The target is the addiction module antidote protein of the HigA family, from Enterobacteriaceae.

Target sequence: MKLSLKIKYSKIDECEVAMTTMKARPSSVADILLNEYLKPLAMSSRDLANLMGVPYSRIDDILRHSKNISNREGELLSKIFNTDSDFWIKLQENYINHTCKFHK

Starting nanobody, numbered sequentially along the chain: EVQLVESGGRLVRTGGSLRLSCAASGFTVSKYILGWFRQAPGKEREVVAAILGPGGLAWHADFVKGRFTISRDNAKNTVYLQMNSLKPEDTAVYYCAALDRNRGPKQENYAYWGQGTQVTVSS

Computed backbone of the complex, before any changes:
Amino acid sequence: MKLSLKIKYSKIDECEVAMTTMKARPSSVADILLNEYLKPLAMSSRDLANLMGVPYSRIDDILRHSKNISNREGELLSKIFNTDSDFWIKLQENYINHTCKFHK
Amino acid sequence: EVQLVESGGRLVRTGGSLRLSCAASGFTVSKYILGWFRQAPGKEREVVAAILGPGGLAWHADFVKGRFTISRDNAKNTVYLQMNSLKPEDTAVYYCAALDRNRGPKQENYAYWGQGTQVTVSS
Repeated sequence: MKLSLKIKYSKIDECEVAMTTMKARPSSVADILLNEYLKPLAMSSRDLANLMGVPYSRIDDILRHSKNISNREGELLSKIFNTDSDFWIKLQENYINHTCKFHK
Repeated sequence: EVQLVESGGRLVRTGGSLRLSCAASGFTVSKYILGWFRQAPGKEREVVAAILGPGGLAWHADFVKGRFTISRDNAKNTVYLQMNSLKPEDTAVYYCAALDRNRGPKQENYAYWGQGTQVTVSS
């Protein structure tokens, strides 16, 4: 796996082309969690951290820095918000697969 | 058919207590998010409290924390809102609503609504 010798530098250009030819981009976990769940309930990041039993900084990681959730966090969210147990992980996977990465 | 029927709204004095009930038929309350909303005259409808998920985890909006308590009785298929330390600004029509699975609790996503019960808090 020595890709540096054969690969052009512009991964952004390849990613941009893929994104412009795709259909509507799926929402991220952060987007859905914030706009569809937290805001409608007027639930703060601290309230969610308390419900999940995780540090407040972890919620910031997820919401502000778009960090991936773990399987356990996906299960916690599903129990809190009454979704299918794999809803959040599938949402994350759909977003990752749709977004441009070096694996295109 | 799915129905939600609120009851228990009445006139109470400031500082008083009141318990609202939401009786459900046509579905099992333990399998849905159930929420209490309120709407004062001239204001938008707002969420007050919800039972989140099958485990019955309770959530309360900041403006009612410590004063209101949502609960669920699975045997009676009923959700309650215990309202303590009532204030004049709590005067509103209170609605019970039910949310399908895999939908965010945005107001427009609640599929079923009760007719509402009036709570009036006098000075």

All structures here are computed, as is every verdict on whether binding rises, falls or holds; nothing is measured.

## Mutant 1: P105->K

Q: The binder's P105, in CDR3, rests against target Y37 and L41. Is it true, as my colleague thinks, that P105->K binds more poorly than the starting design?

A: Yes, far more poorly in the prediction, and no reliable bound structure emerges. A charged lysine probably suits this hydrophobic patch badly.

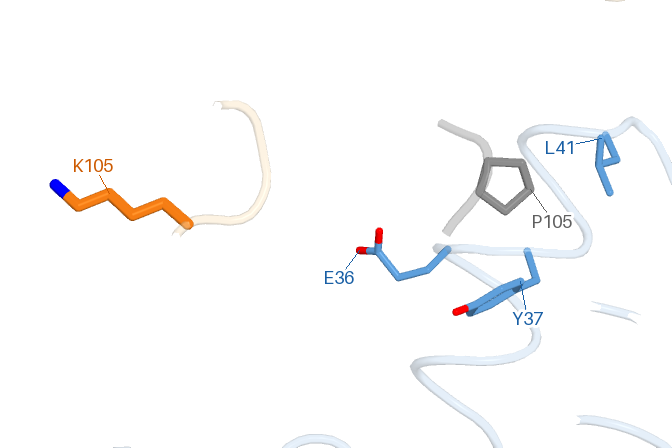
P105->K overlaid on the earlier pose near target E36, Y37 and L41, with the old side chain gray, the new one orange and target residues blue. Each close-up shows one of several predicted models, with close polar atoms joined by dashes; some don't hold up in repeat predictions, and the text doesn't count them.

## Mutant 2: R101->H, K106->V

Q: In CDR3, R101 hydrogen-bonds to target N82 and the T83 backbone and forms a salt bridge with D84. Binder K106 lies against target P40 and pairs with E36. What do R101->H and K106->V do to binding?

A: They severely impair predicted binding, leaving the binder's placement uncertain. Removing positive charges that face acidic residues may be responsible, though neither mutation is tested alone.

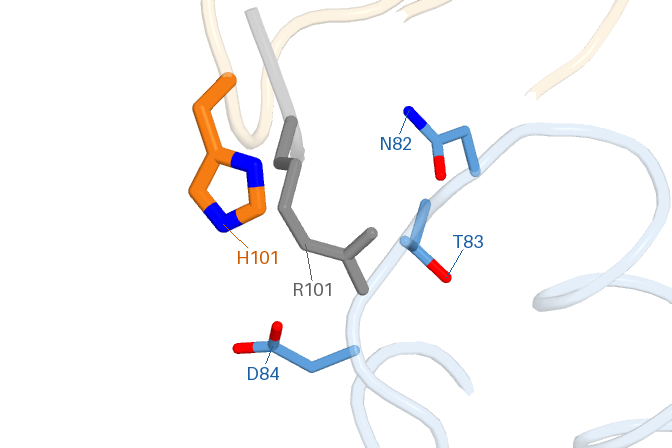
R101->H overlaid on the earlier pose near target N82, T83 and D84.

## Mutant 3: G53->N, L57->Y, R101->S

Q: In CDR2, G53 grazes target K79, I80 and N82, and L57 leans on target L51 and I80. Binder R101 grips the target's N82–D84 loop. Are G53->N, L57->Y and R101->S together a help, a hindrance or neither?

A: A predicted hindrance. N53 stays peripheral, and Y57 meets target M43 and L51 and hydrogen-bonds to D47, but S101 only brushes target N82. Losing arginine's reach plausibly outweighs what tyrosine adds.

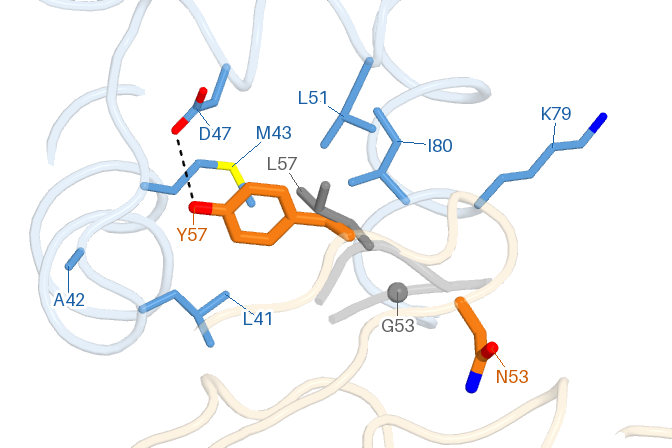
L57->Y and G53->N near target M43, D47, L51, K79 and I80, with the old binder overlaid on the new pose.

## Mutant 4: G104->P

Q: G104, in CDR3, hardly reaches target E36 and Y37. Which label fits G104->P: beneficial, detrimental or neutral?

A: Beneficial, as computed, and this becomes the running best. Proline settles against both residues, while binder N102 gains a backbone hydrogen bond with target N82 and loses contact with F87. The ring probably supplies packing surface and stiffens the loop.

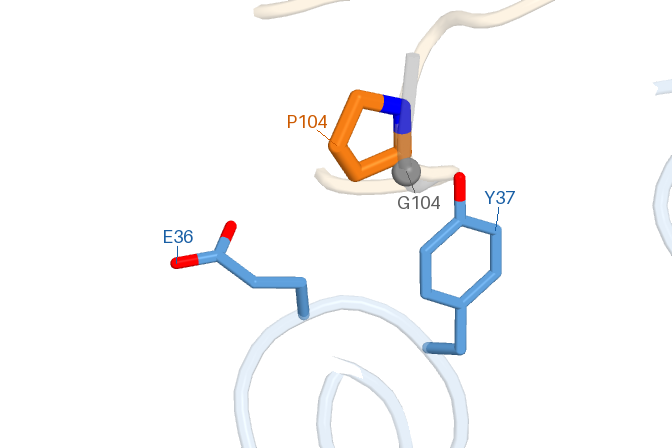
G104->P beside target E36 and Y37.

## Mutant 5: G53->S, R101->H, P105->I

Q: Binder G53 skims target K79, I80 and N82, R101 holds the target's N82–D84 loop, and P105 covers target Y37 and L41. Are G53->S, R101->H and P105->I an improvement or a regression over the running best?

A: A large predicted regression, with no dependable structure to inspect. R101->H is a suspect because mutant 2 shares it, but the other mutations may contribute.

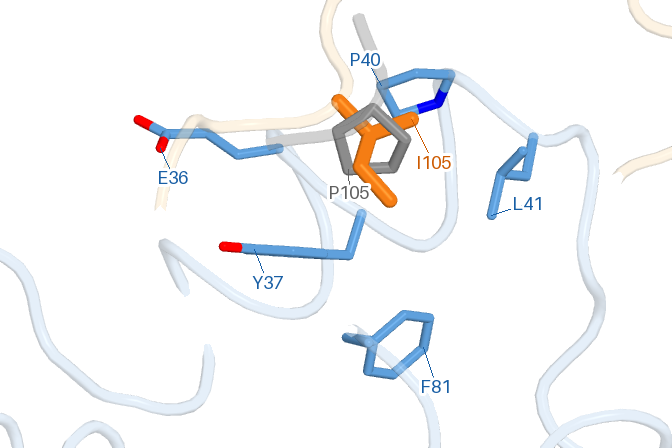
P105->I among target E36, Y37, P40, L41 and F81.

## Mutant 6: R101->D

Q: Binder R101 bonds to target N82, T83 and D84. My colleague expects R101->D to bind more poorly than the running best. Do you agree?

A: Yes, predicted binding falls. Aspartate scarcely reaches target N82, and binder I33 and N102 lose contacts too. It is probably too short for this site, and it shares the charge of target D84.

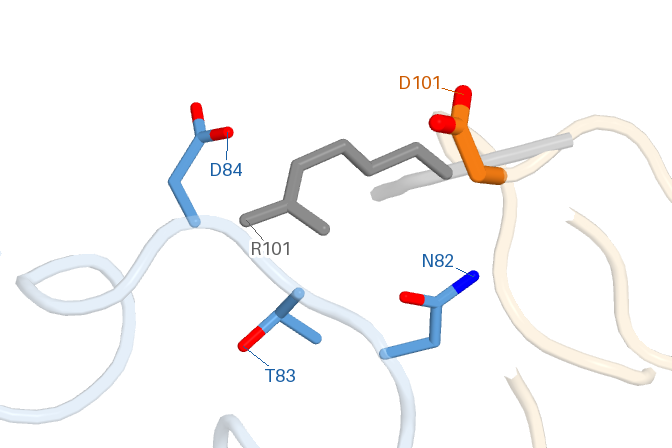
R101->D beside target N82, T83 and D84.

## Mutant 7: N102->H

Q: N102, in CDR3, sits against target T83 and hydrogen-bonds to D84 and the N82 backbone. How does N102->H affect binding?

A: It leaves computed binding about unchanged and is not kept. Histidine bonds only to the backbone of target N82, and binder R101 loses its hydrogen bonds and salt bridge. The contacts do not explain why this costs so little.

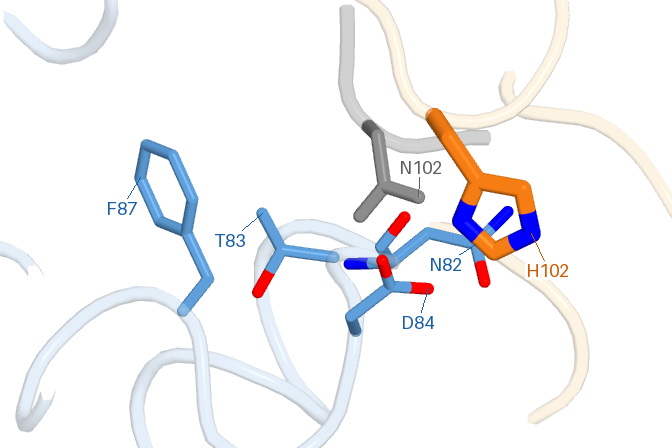
N102->H near target N82, T83, D84 and F87.

## Mutant 8: P54->V

Q: P54, in CDR2, lightly touches target K79 and N82. What is your verdict on P54->V: help, hindrance or neither?

A: A hindrance in the prediction, although valine presses against target K79 and binder L57 gains contact with target M43. Added contacts cannot explain the decline; perhaps a branched valine suits this turn less well than proline.

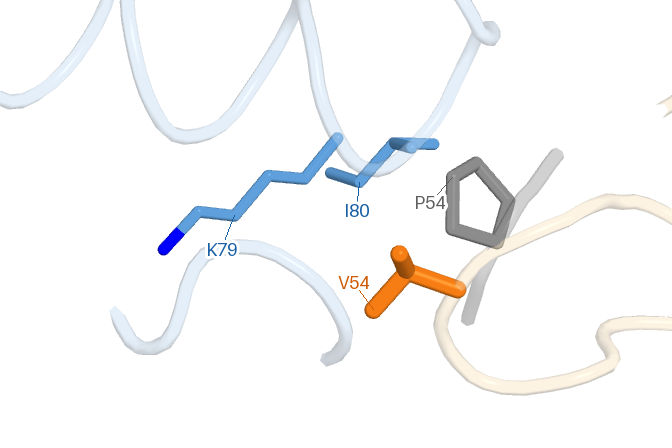
P54->V near target K79 and I80, with the old binder overlaid on the new pose.

## Mutant 9: P54->A, R101->K, P105->L

Q: Binder P54 grazes target K79 and N82, R101 engages target N82–D84, and P105 meets target Y37 and L41. Are P54->A, R101->K and P105->L beneficial, detrimental or neutral?

A: Neutral, as modelled, so the running best stands. A54 skims target K79, and K101 keeps the salt bridge to target D84. L105 spreads over target Y37, P40, L41 and F81 and bonds backbone to backbone with E36, but binder P104 and K106 lose packing. Gains and losses may cancel.

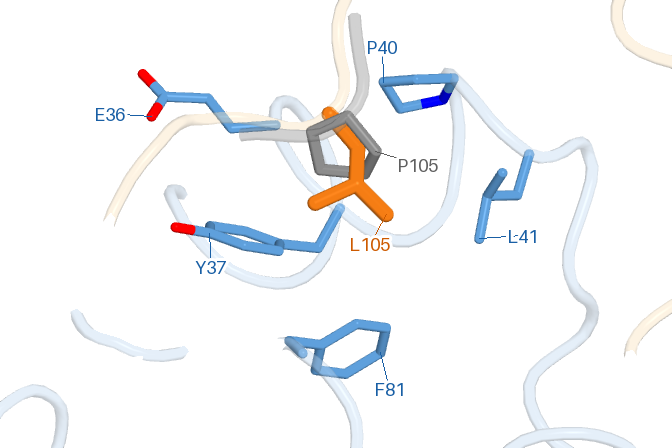
P105->L among target E36, Y37, P40, L41 and F81.

## Mutant 10: L52->I, N102->E, K106->T

Q: L52, in CDR2, rests on target I80. Binder N102 bonds to target N82 and D84, and K106 meets target E36 and P40. Do L52->I, N102->E and K106->T bring an improvement or a regression?

A: A steep predicted regression. I52 shifts to target F81, T106 keeps the packing without the salt bridge, and E102 puts negative charge beside target D84. Binder K31, I33 and R101 also lose contacts. Repulsion is a likely contributor, though it is not isolated.

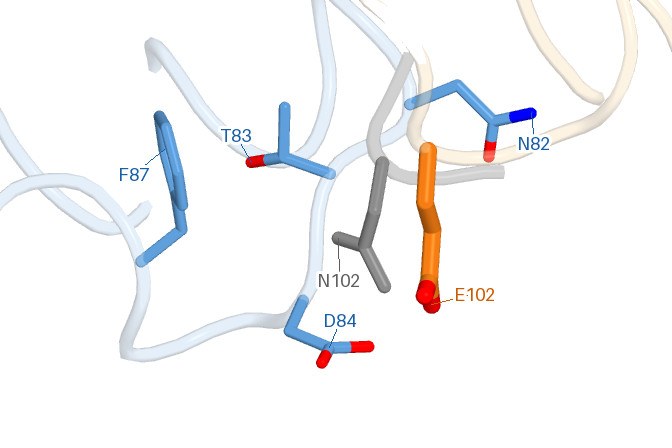
N102->E near target N82, T83, D84 and F87.

## Mutant 11: G55->L, K106->H

Q: G55, in CDR2, has no lasting target contact, while binder K106 lies on target P40 and forms a salt bridge with E36. Is my colleague justified in expecting weaker binding from G55->L and K106->H?

A: No, predicted binding is stronger, and both mutations join the running best. L55 lies along target K79, probably using lysine's hydrocarbon stem. H106 keeps the packing and hydrogen-bonds to target E36, so a salt bridge seems dispensable there. Either mutation could supply the gain.

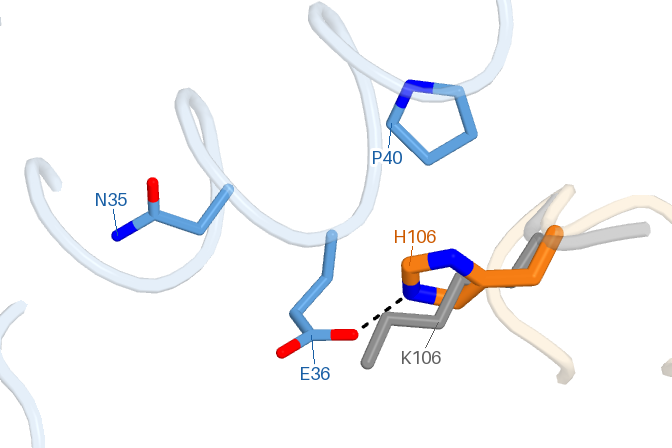
K106->H beside target N35, E36 and P40.

## Mutant 12: K31->D

Q: K31, in CDR1, hydrogen-bonds through its backbone to target N82. What does K31->D do to binding?

A: It leaves predicted binding much the same and is not carried forward. The bond survives, and its reliance on the backbone probably explains why reversing the charge matters little.

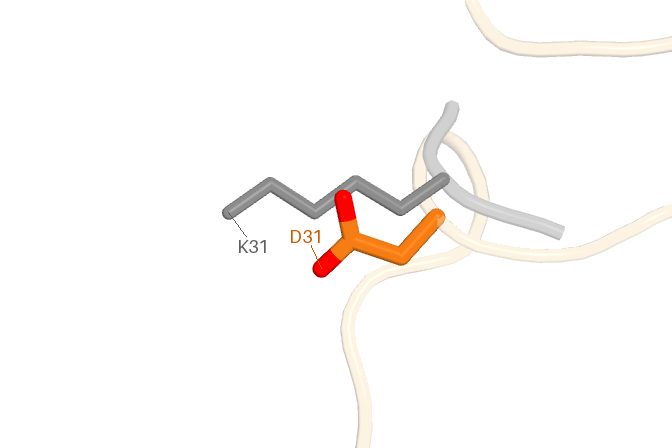
K31->D, with no target residue close enough to draw.

## Mutant 13: D100->E

Q: D100, in CDR3, makes no persistent contact with the target. Would you call D100->E a help, a hindrance or neither?

A: A computed help, giving a new running best. Glutamate makes no persistent contact either, so the interface offers no explanation. An indirect effect on the loop's shape is possible.

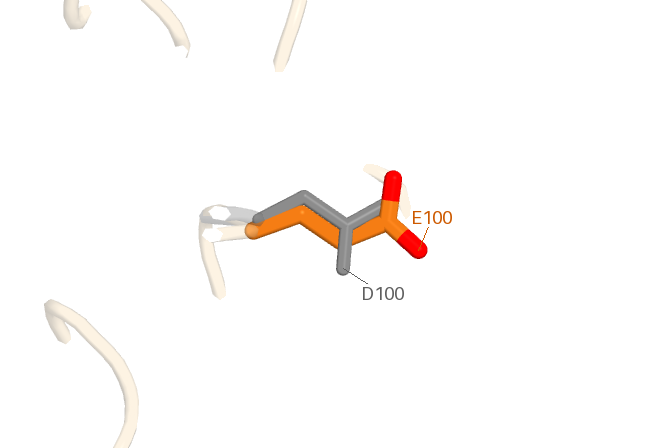
D100->E, with no target residue within drawing range.

## Mutant 14: A58->M

Q: A58, in CDR2, just brushes target L51. Is A58->M beneficial, detrimental or neutral?

A: Neutral in the prediction, so alanine stays. Methionine also only brushes target L51, suggesting that its extra length finds little to pack against.

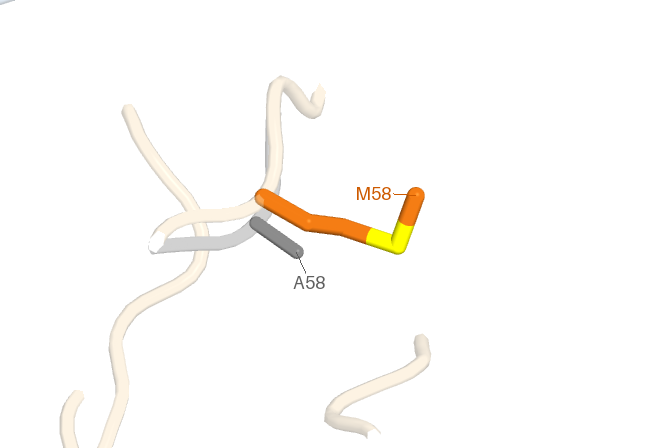
A58->M, with no target residue near enough to show.

## Mutant 15: I33->V

Q: I33, in CDR1, nestles against target F81 and N82. Is I33->V an improvement or a regression over the running best?

A: A predicted regression. Valine loses target F81 and hardly reaches N82. It is only one carbon smaller, so the fit seems to depend on isoleucine's full length.

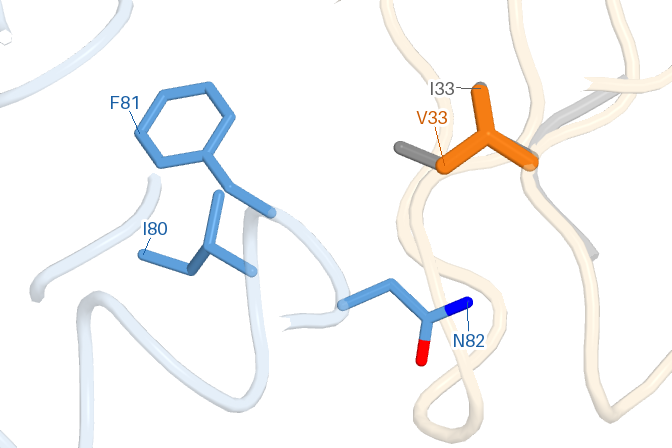
I33->V near target I80, F81 and N82.

## Mutant 16: Y110->N

Q: Y110, in CDR3, makes glancing contact with target L41. My colleague thinks Y110->N binds more poorly than the running best. What is your opinion?

A: The prediction agrees by a wide margin and yields no trustworthy bound structure. So light a contact does not explain this; the aromatic ring may support the conformation of CDR3.

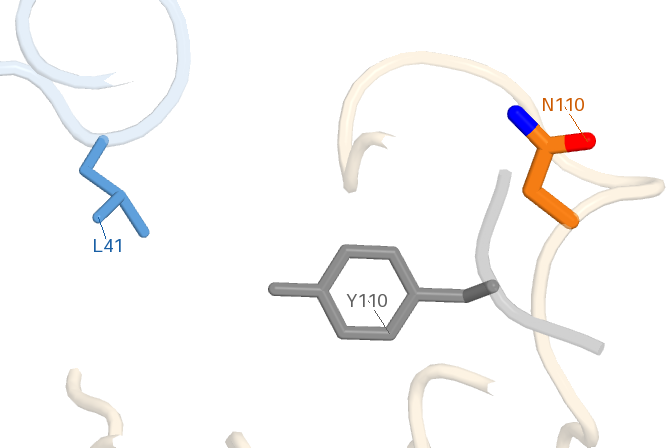
Y110->N overlaid on the earlier pose near target L41.

## Mutant 17: W59->S

Q: W59, in CDR2, covers target L41, A42, M43 and D47 and hydrogen-bonds to D47. Can you explain what W59->S does to binding?

A: It impairs modelled binding. Serine touches target M43 and bonds to the L41 backbone, while binder L52 gains contact with target L41. A small polar side chain probably covers this largely hydrophobic patch poorly.

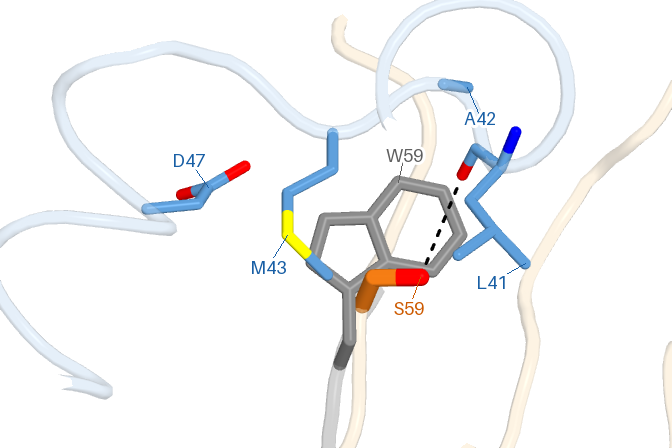
W59->S beside target L41, A42, M43 and D47.

## Mutant 18: L34->I, L57->G, W59->V

Q: L34, in CDR1, has no stable target contact. Binder L57 rests on target L51, and W59 spans target L41–M43 and D47. Are L34->I, L57->G and W59->V a help, a hindrance or neither?

A: A predicted help, and all three enter the running best. I34 stays off the interface, G57 grazes target L51, and V59 sits against target M43. Binder L52 now reaches target L41 and M43. In the framework, V47 loses target L41, and D62 no longer lies near the like-charged target D47.

Hydrophobic repacking may explain the gain. Relief of repulsion seems insufficient alone, since W59->S provides it too, and no single mutation can be credited.

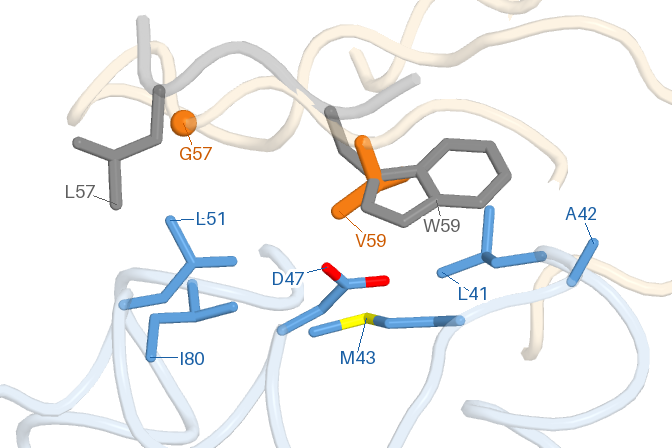
W59->V and L57->G near target L41, A42, M43, D47, L51 and I80.

## Mutant 19: Y32->R, R101->K

Q: Y32, in CDR1, skims target N82, while binder R101 bonds to target N82, T83 and D84. Which label suits Y32->R with R101->K: beneficial, detrimental or neutral?

A: Detrimental, as computed. R32 still only skims target N82, and K101 rests on that residue without arginine's hydrogen bonds or salt bridge. Lysine keeps the bridge in mutant 9, so its adequacy may depend on its surroundings.

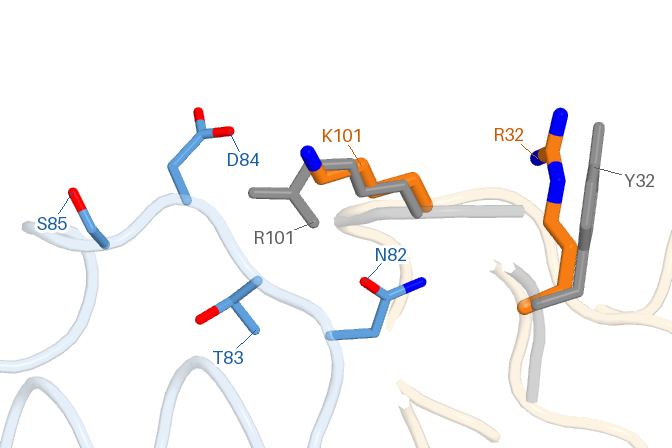
R101->K and Y32->R near target N82, T83, D84 and S85.

## What the predictions favor

The overall best is mutant 18, which carries L34->I, G55->L, L57->G, W59->V, D100->E, G104->P and K106->H. It is predicted to bind far better than the starting design, with a confidently modelled interface.

Final sequence: EVQLVESGGRLVRTGGSLRLSCAASGFTVSKYIIGWFRQAPGKEREVVAAILGPLGGAVHADFVKGRFTISRDNAKNTVYLQMNSLKPEDTAVYYCAALERNRPPHQENYAYWGQGTQVTVSS

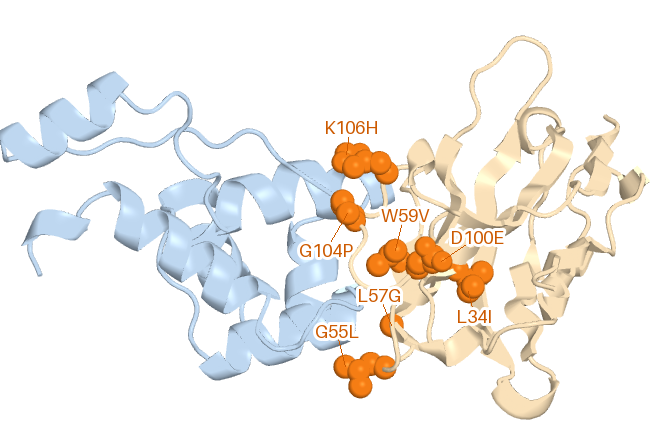
The whole final complex, with the target pale blue, the binder pale orange and side chains that differ from the start as orange spheres.

At the target's N82–D84 loop, the predictions favor a long, positive arginine at binder position 101 and an uncharged hydrogen-bonding residue at 102. Nearby, isoleucine at 33 reaches target F81, while position 31 contributes through its backbone.

Along the target's E36–L41 stretch, they favor proline at binder position 104, proline or possibly leucine at 105, and a partner for target E36, such as histidine, at 106. In CDR2, they favor nonpolar side chains at 52, 55 and 59, facing target L41, M43, K79 and I80, with valine at 59 tested only alongside I34 and G57. Framework K65 pairs with target D47.

The predictions argue against acidic residues near target D84, lysine at binder position 105, valine at 33 or 54, and serine at 59. They also favor E100 and Y110 in the binder, so a residue with little direct contact should not be assumed free to change.